# Reshaping a minibinder against a bacterial UPF0102 protein

The surface this binder covers on the bacterial UPF0102 protein KC871_01170 consists of a helical face and a neighboring loop region. The binder is a helical minibinder of 64 residues.

Target sequence: MNTTQVGRQAEQAAVQWLLQNGYQIIDQNWQTRWCEIDIITKKANVIFFVEVRYRRNDAWGDGIDSITPRKLQQMQFAAELWLTQAKWSHDASLCAMAVAGQPPVVSAFIEL

Starting binder: QPPTEEELKEMMDEFIAEITELMKTKEIDFGKGAKEVQDRLDKADTKEEMVEILKEVLEELKAQ

Computed backbone of the complex, before any changes:
């Protein structure tokens, strides 16, 4: 299975998990020419910006622990851009989702 | 030699992070600031030009 197929399977697992847990998918792979957000999802009038981290091994702590302050700042920039374009004035949160294994399975979903 | 697409993306990500930190430090309205950066980047034709724009924004913020 090539890298593109694995990435699609990991994102599909993330989306299915979110749907099964009461989230509404607003957008996937939202991007401009210079930034992107993996999944934008909504639950209970809150927008969640989700970074999907895939590891072939179930190393959730390693994947989430690798989100640096600079990565958080990059995510915040992209999120604010989306919020401004969407004119969203309610709560929003930055999140990470750990997906691991083959087949890919969501092992964690946390607020950053 | 020109940077690869991956290298340009990394440079852009680093500049965006620095710009984000400066806007917070200087108490700039983040939504307005991000929109202004987007408007400038939308005029670029290449990633190389976008990197140059981000450098200019960063220097402008540092000069404030």

All structures and binding outcomes here are computed, not measured. Each trial makes one or more swaps in the baseline, the best design so far. The first baseline is the starting binder, which has no reliable predicted pose on the target.

## 1. I16T/F30N

The swaps replace hydrophobic residues in the binder's first and second helices with polar ones. Neither old residue has contacts that can be trusted. Compared with the baseline, the variant is predicted to bind worse. It also lacks a reliable pose, so contacts cannot explain the difference, and both swaps are dropped.

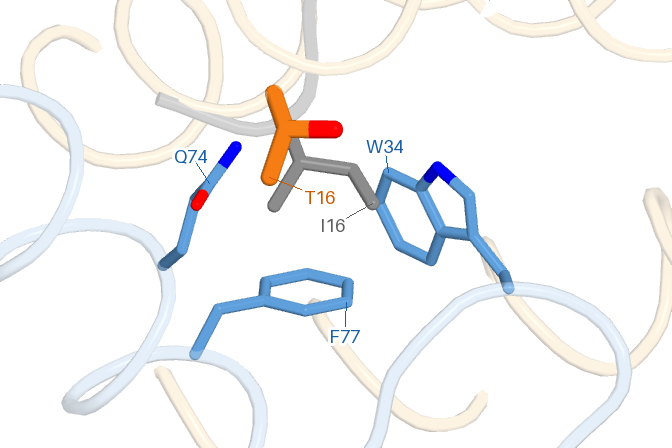
I16T near target W34, Q74 and F77, with the old side chain gray, the new one orange and target residues blue. In every panel, a dashed line is a polar contact in that particular model; the discussion ignores those that don't recur across predictions.

## 2. A34V

Binder A34, in the second helix, has no established contacts. For this binder, A34V is predicted to help binding greatly. A credible pose emerges, with the valine against target F77, E80 and L81. Its branched side chain probably fills a largely hydrophobic patch that alanine is too short to cover. The variant becomes the baseline.

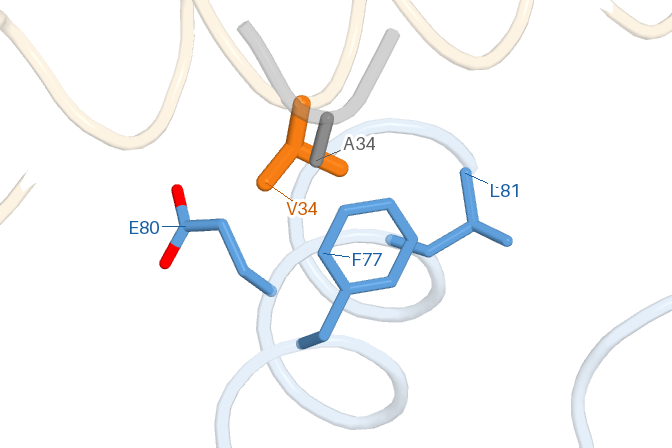
A34V with target F77, E80 and L81.

## 3. D42P

Binder D42, in the second helix, only grazes target R33 and W34. In the models, D42P appears to compromise binding severely, and the pose becomes uncertain. Proline lacks the backbone NH needed for helical hydrogen bonding, so a distorted helix is a likelier cause than the loss of such faint contacts. D42 stays.

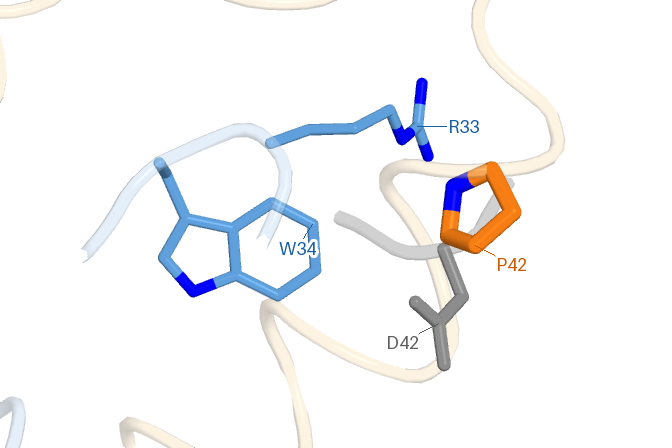
D42P laid onto the earlier design's pose, with target R33 and W34.

## 4. D13G

Binder D13, in the first helix, rests against target Q74 and hydrogen-bonds to it through the backbone. The predicted outcome of D13G is a gain of affinity. Glycine keeps the hydrogen bond while giving up the packing. Removing the aspartate may ease a close approach, or avoid the cost of partly burying a charge. D13G joins the baseline.

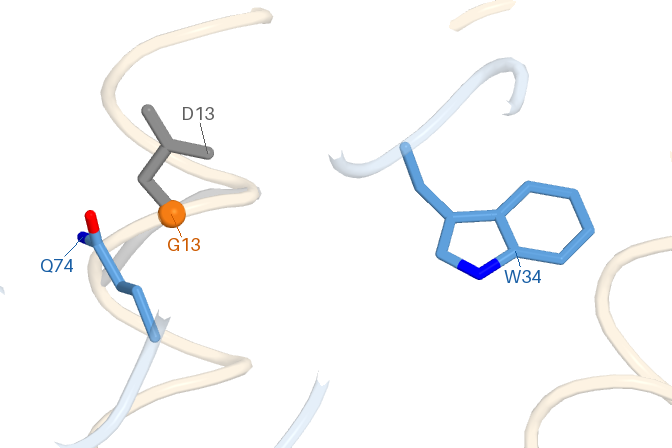
D13G with target W34 and Q74.

## 5. M12A

Binder M12, in the first helix, lies against target W34. Incorporating M12A is expected to reduce affinity. The alanine has no consistent contact, binder E14 stops packing against target R70, and binder T20 loses its hydrogen bond to the backbone of target Q73. In this setting, the shorter side chain seems to loosen the helix's seating. The baseline is unchanged.

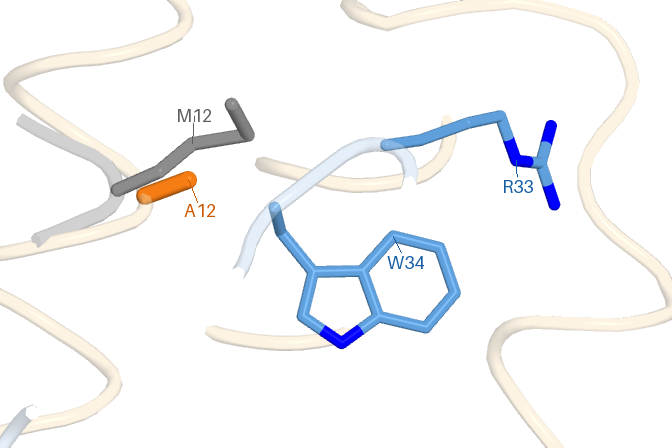
M12A with target R33 and W34.

## 6. V34W

Binder V34 sits against target F77, E80 and L81. Put simply, V34W makes the modelled binder stick much less tightly. The new tryptophan touches target W34 and F77 but leaves E80 and L81. Binder A17 shifts from target R70 to Q74, binder T20 and F30 gain packing on target F77, and the hydrogen bonds from binder G13 and T20 disappear. The large ring probably forces a poorer fit, so valine stays.

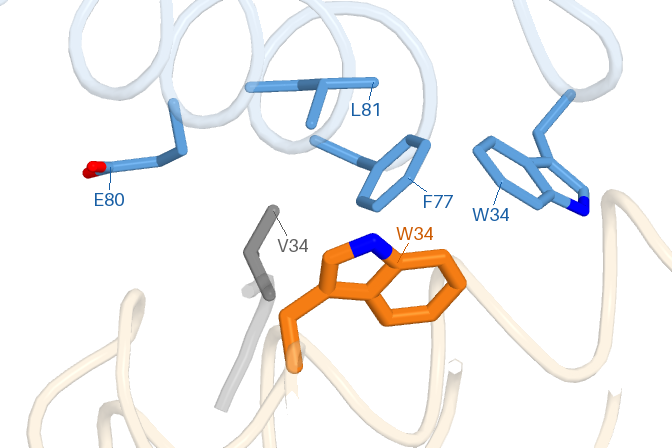
V34W with target W34, F77, E80 and L81.

## 7. Q38I

Binder Q38, in the second helix, contacts target W34 and L81. The variant's predicted binding is about equal to the baseline's. Isoleucine also reaches target F77, and binder D42 settles against target W34, but binder T20 loses its hydrogen bond to target Q73. Gains and losses may cancel, and the swap is not kept.

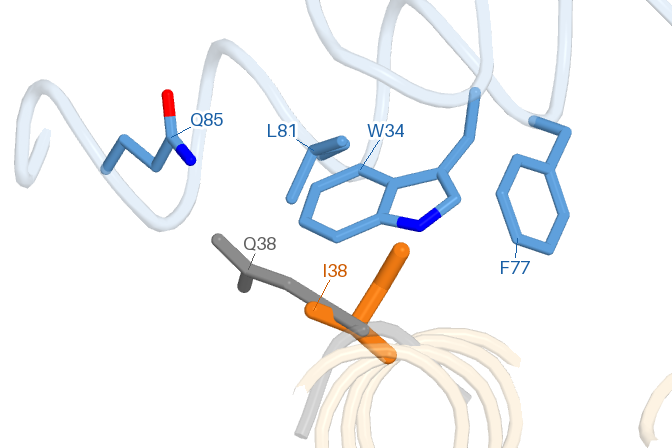
Q38I with target W34, F77, L81 and Q85.

## 8. M12A/M50Q

Binder M12 touches target W34, while binder M50, in the third helix, touches target R33 and W34. Together, the swaps are predicted to help binding. Glutamine keeps the packing at position 50 and adds hydrogen bonds to both loop residues, and alanine now contacts target W34. Binder K47 gains contact with the same loop pair, and binder K35 with target T84. Binder Q38 and L41 leave target W34, and binder A44 loses its backbone hydrogen bond to target R33.

Because M12A alone fares worse, M50Q makes the difference in the presence of alanine, plausibly by supplying polar bonds that methionine does not. M50Q is not tried alone, so whether alanine contributes is unknown. Both swaps enter the baseline.

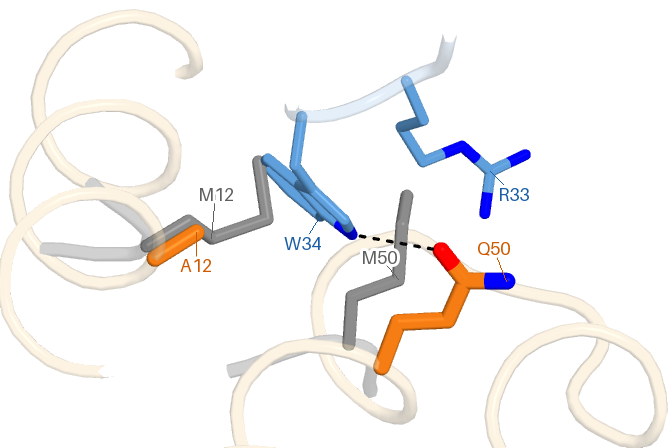
M12A/M50Q with target R33 and W34.

## 9. V34A

Binder V34 still covers target F77, E80 and L81. In the models, returning to alanine appears to weaken binding sharply. Of those partners only F77 remains, and binder K9 trades its salt bridge with target E36 for packing on target W34. With alanine apparently too small and tryptophan too large, this patch seems to select for size. Valine is retained.

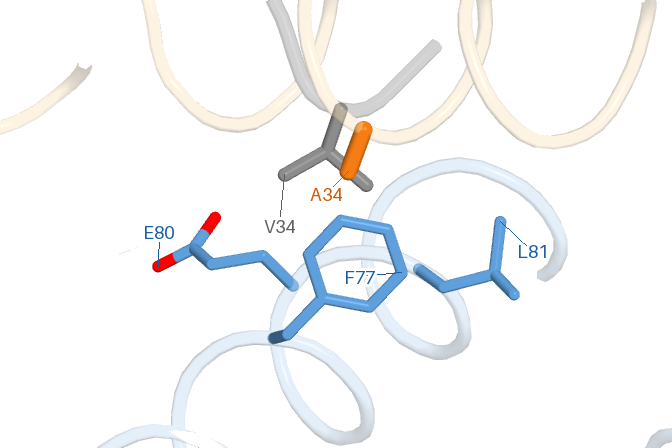
V34A with target F77, E80 and L81.

## 10. K9Y

Binder K9, in the first helix, forms a salt bridge with target E36. The prediction for K9Y is essentially no change in affinity. Tyrosine gives up the salt bridge and leans on target W34, perhaps exchanging one modest interaction for another. K9 stays.

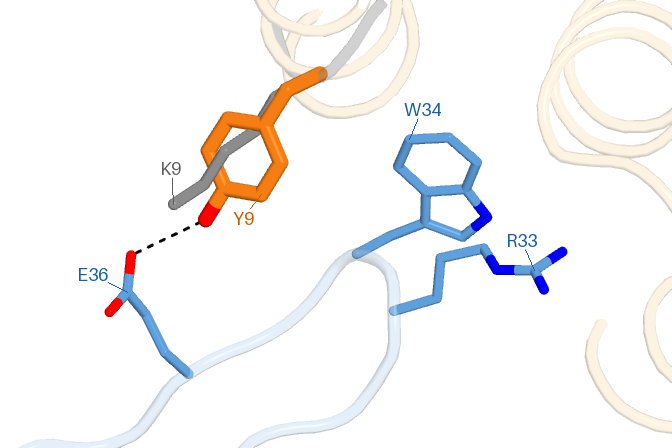
K9Y with target R33, W34 and E36.

## 11. K9E

This swap reverses the charge of binder K9, the partner of target E36. Incorporating K9E is not expected to alter affinity appreciably. Glutamate only brushes target W34, while the backbones of binder G31 and T46 gain hydrogen bonds to target E80 and R33, respectively. These may compensate, although the two neutral results at position 9 suggest that the salt bridge is dispensable. The baseline stands.

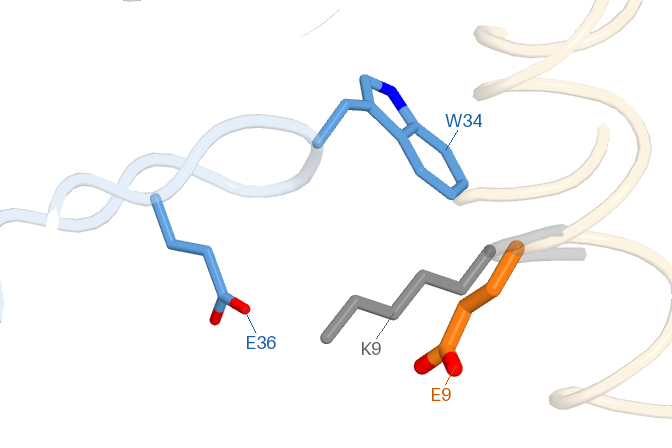
K9E with target W34 and E36.

## 12. I16V/Q38R

Binder I16 contacts target W34 and F77, and binder Q38 contacts target L81. The pair of swaps makes the modelled binder hold the target far less tightly, and no dependable pose remains. Valine may underfill the space by the aromatic rings, or arginine may bring unwelcome charge and bulk to the leucine. The effects cannot be separated, and neither swap is kept.

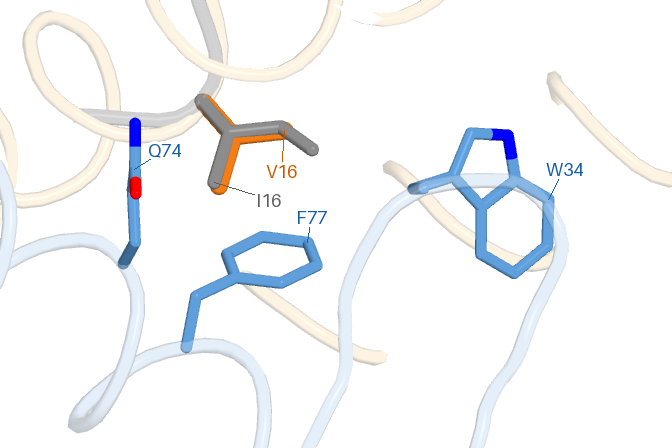
I16V with target W34, Q74 and F77.

## 13. I16G

This time binder I16, which touches target W34 and F77, changes alone. Against the baseline, predicted binding is judged far worse, and the pose is again unreliable. Glycine removes the hydrophobic link to both rings and may also destabilize the first helix. Isoleucine stays.

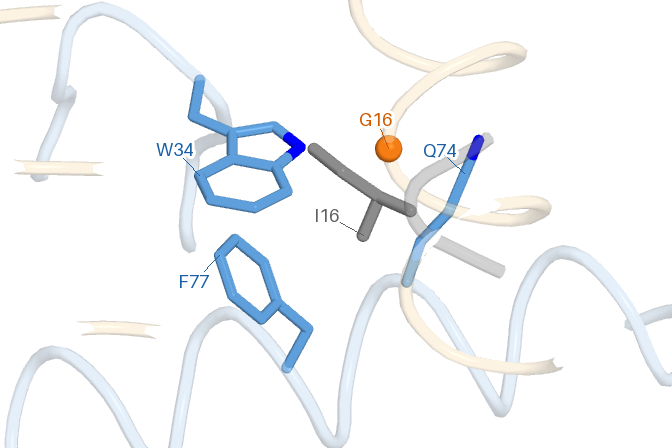
I16G with target W34, Q74 and F77.

## 14. D45G

Binder D45, in the loop between the second and third helices, makes only glancing contact with target R33. For this binder, D45G is predicted to be roughly neutral. Glycine forms a backbone hydrogen bond to R33, but this peripheral contact seems to add little. The swap is left out.

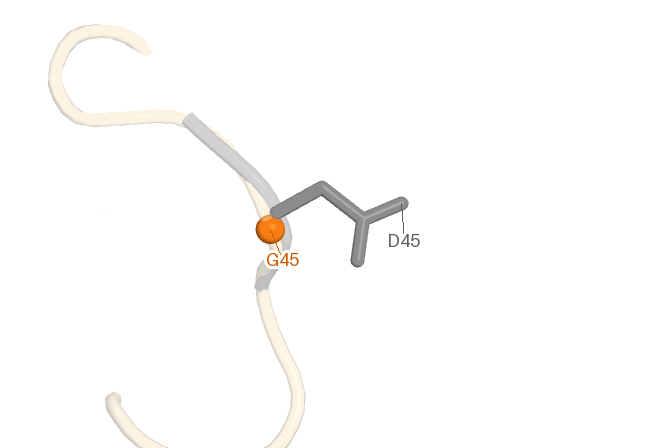
D45G, with no target residue close enough to be drawn.

## 15. T20V/E21K

In the first helix, binder T20 rests on target Q73 and hydrogen-bonds to its backbone, while binder E21 hardly reaches Q73. In the models, the pair appears to leave binding about the same. Valine loses the hydrogen bond but touches both target Q73 and F77, and lysine remains marginal. Packing may replace the polar bond, though neither swap is isolated. Neither is carried forward.

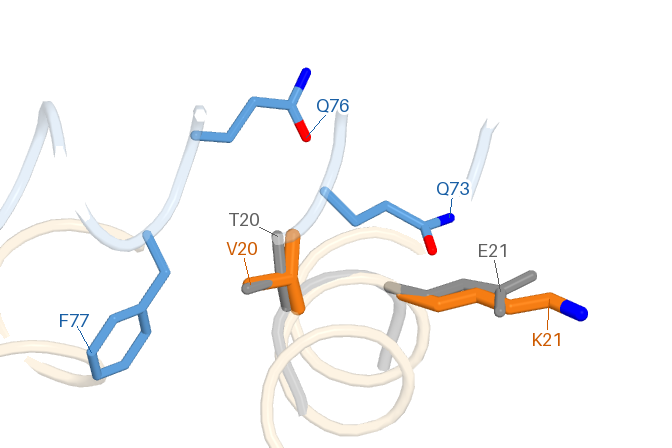
T20V/E21K with target Q73, Q76 and F77.

## 16. E14D

Binder E14, in the first helix, packs against target R70 and forms a salt bridge with it. The predicted outcome of E14D is little change in affinity. The shorter aspartate keeps the salt bridge without the packing. The backbones of binder E10 and G31 gain hydrogen bonds to target R70 and E80, respectively, and binder K24 meets target Q76. Either acid seems adequate, and E14 stays.

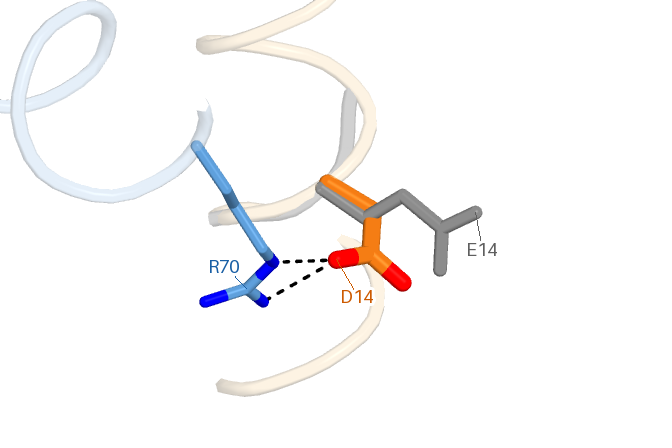
E14D with target R70.

## 17. V37M

Binder V37, in the second helix, sits against target F77. Incorporating V37M is expected to reduce affinity greatly, and the variant has no trustworthy pose. Methionine is hydrophobic too, so its extra length may be crowding a snug site. Valine is retained.

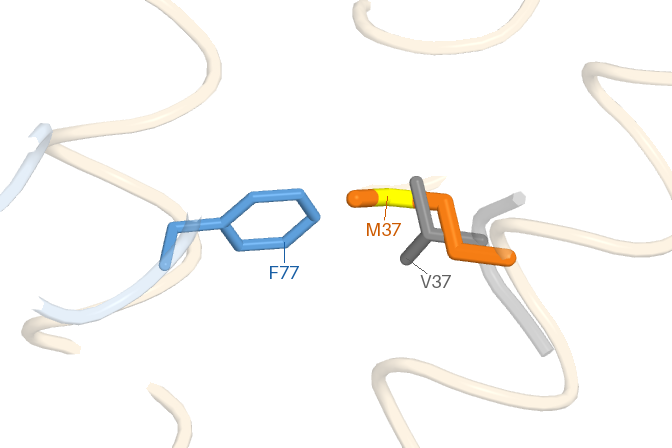
V37M with target F77.

## The resulting design

The best design is the one from trial 8, carrying M12A/D13G/A34V/M50Q. It is predicted to bind far better than the starting binder, and its interface is modelled with confidence.

Final binder: QPPTEEELKEMAGEFIAEITELMKTKEIDFGKGVKEVQDRLDKADTKEEQVEILKEVLEELKAQ

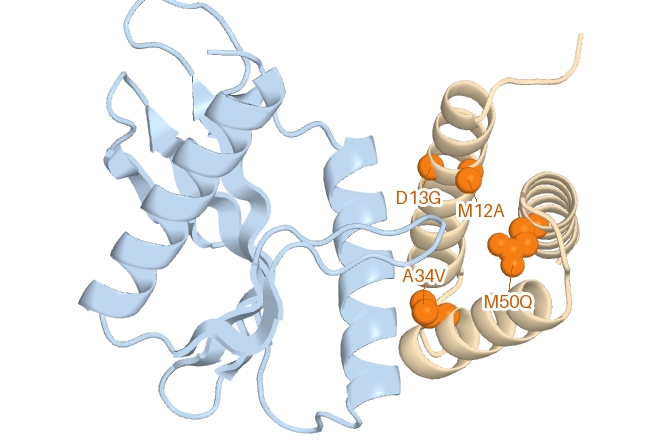
The final complex, with the target pale blue, the binder pale orange and side chains that differ from the start as orange spheres.

## What this target wants from a binder

The predictions favor closely fitted hydrophobic side chains around target F77. Binder V34 covers F77, E80 and L81, V37 meets F77, and I16 links F77 to target W34. Binder F30 also lies on this face, although its role is not isolated.

At the target's R33 and W34, the models favor glutamine at binder position 50 for combined packing and hydrogen bonding, at least alongside A12. Binder L8, K47 and V51 add packing on W34. Opposite target Q74, glycine at position 13 is preferred to aspartate. Either acid serves at position 14 beside target R70, while positions 9 and 45 tolerate the swaps tried.

The predictions argue against alanine or tryptophan at binder position 34, methionine at 37, glycine at 16 and proline at 42. They also disfavor the pairs I16T/F30N and I16V/Q38R, and shortening M12 to alanine while position 50 remains methionine.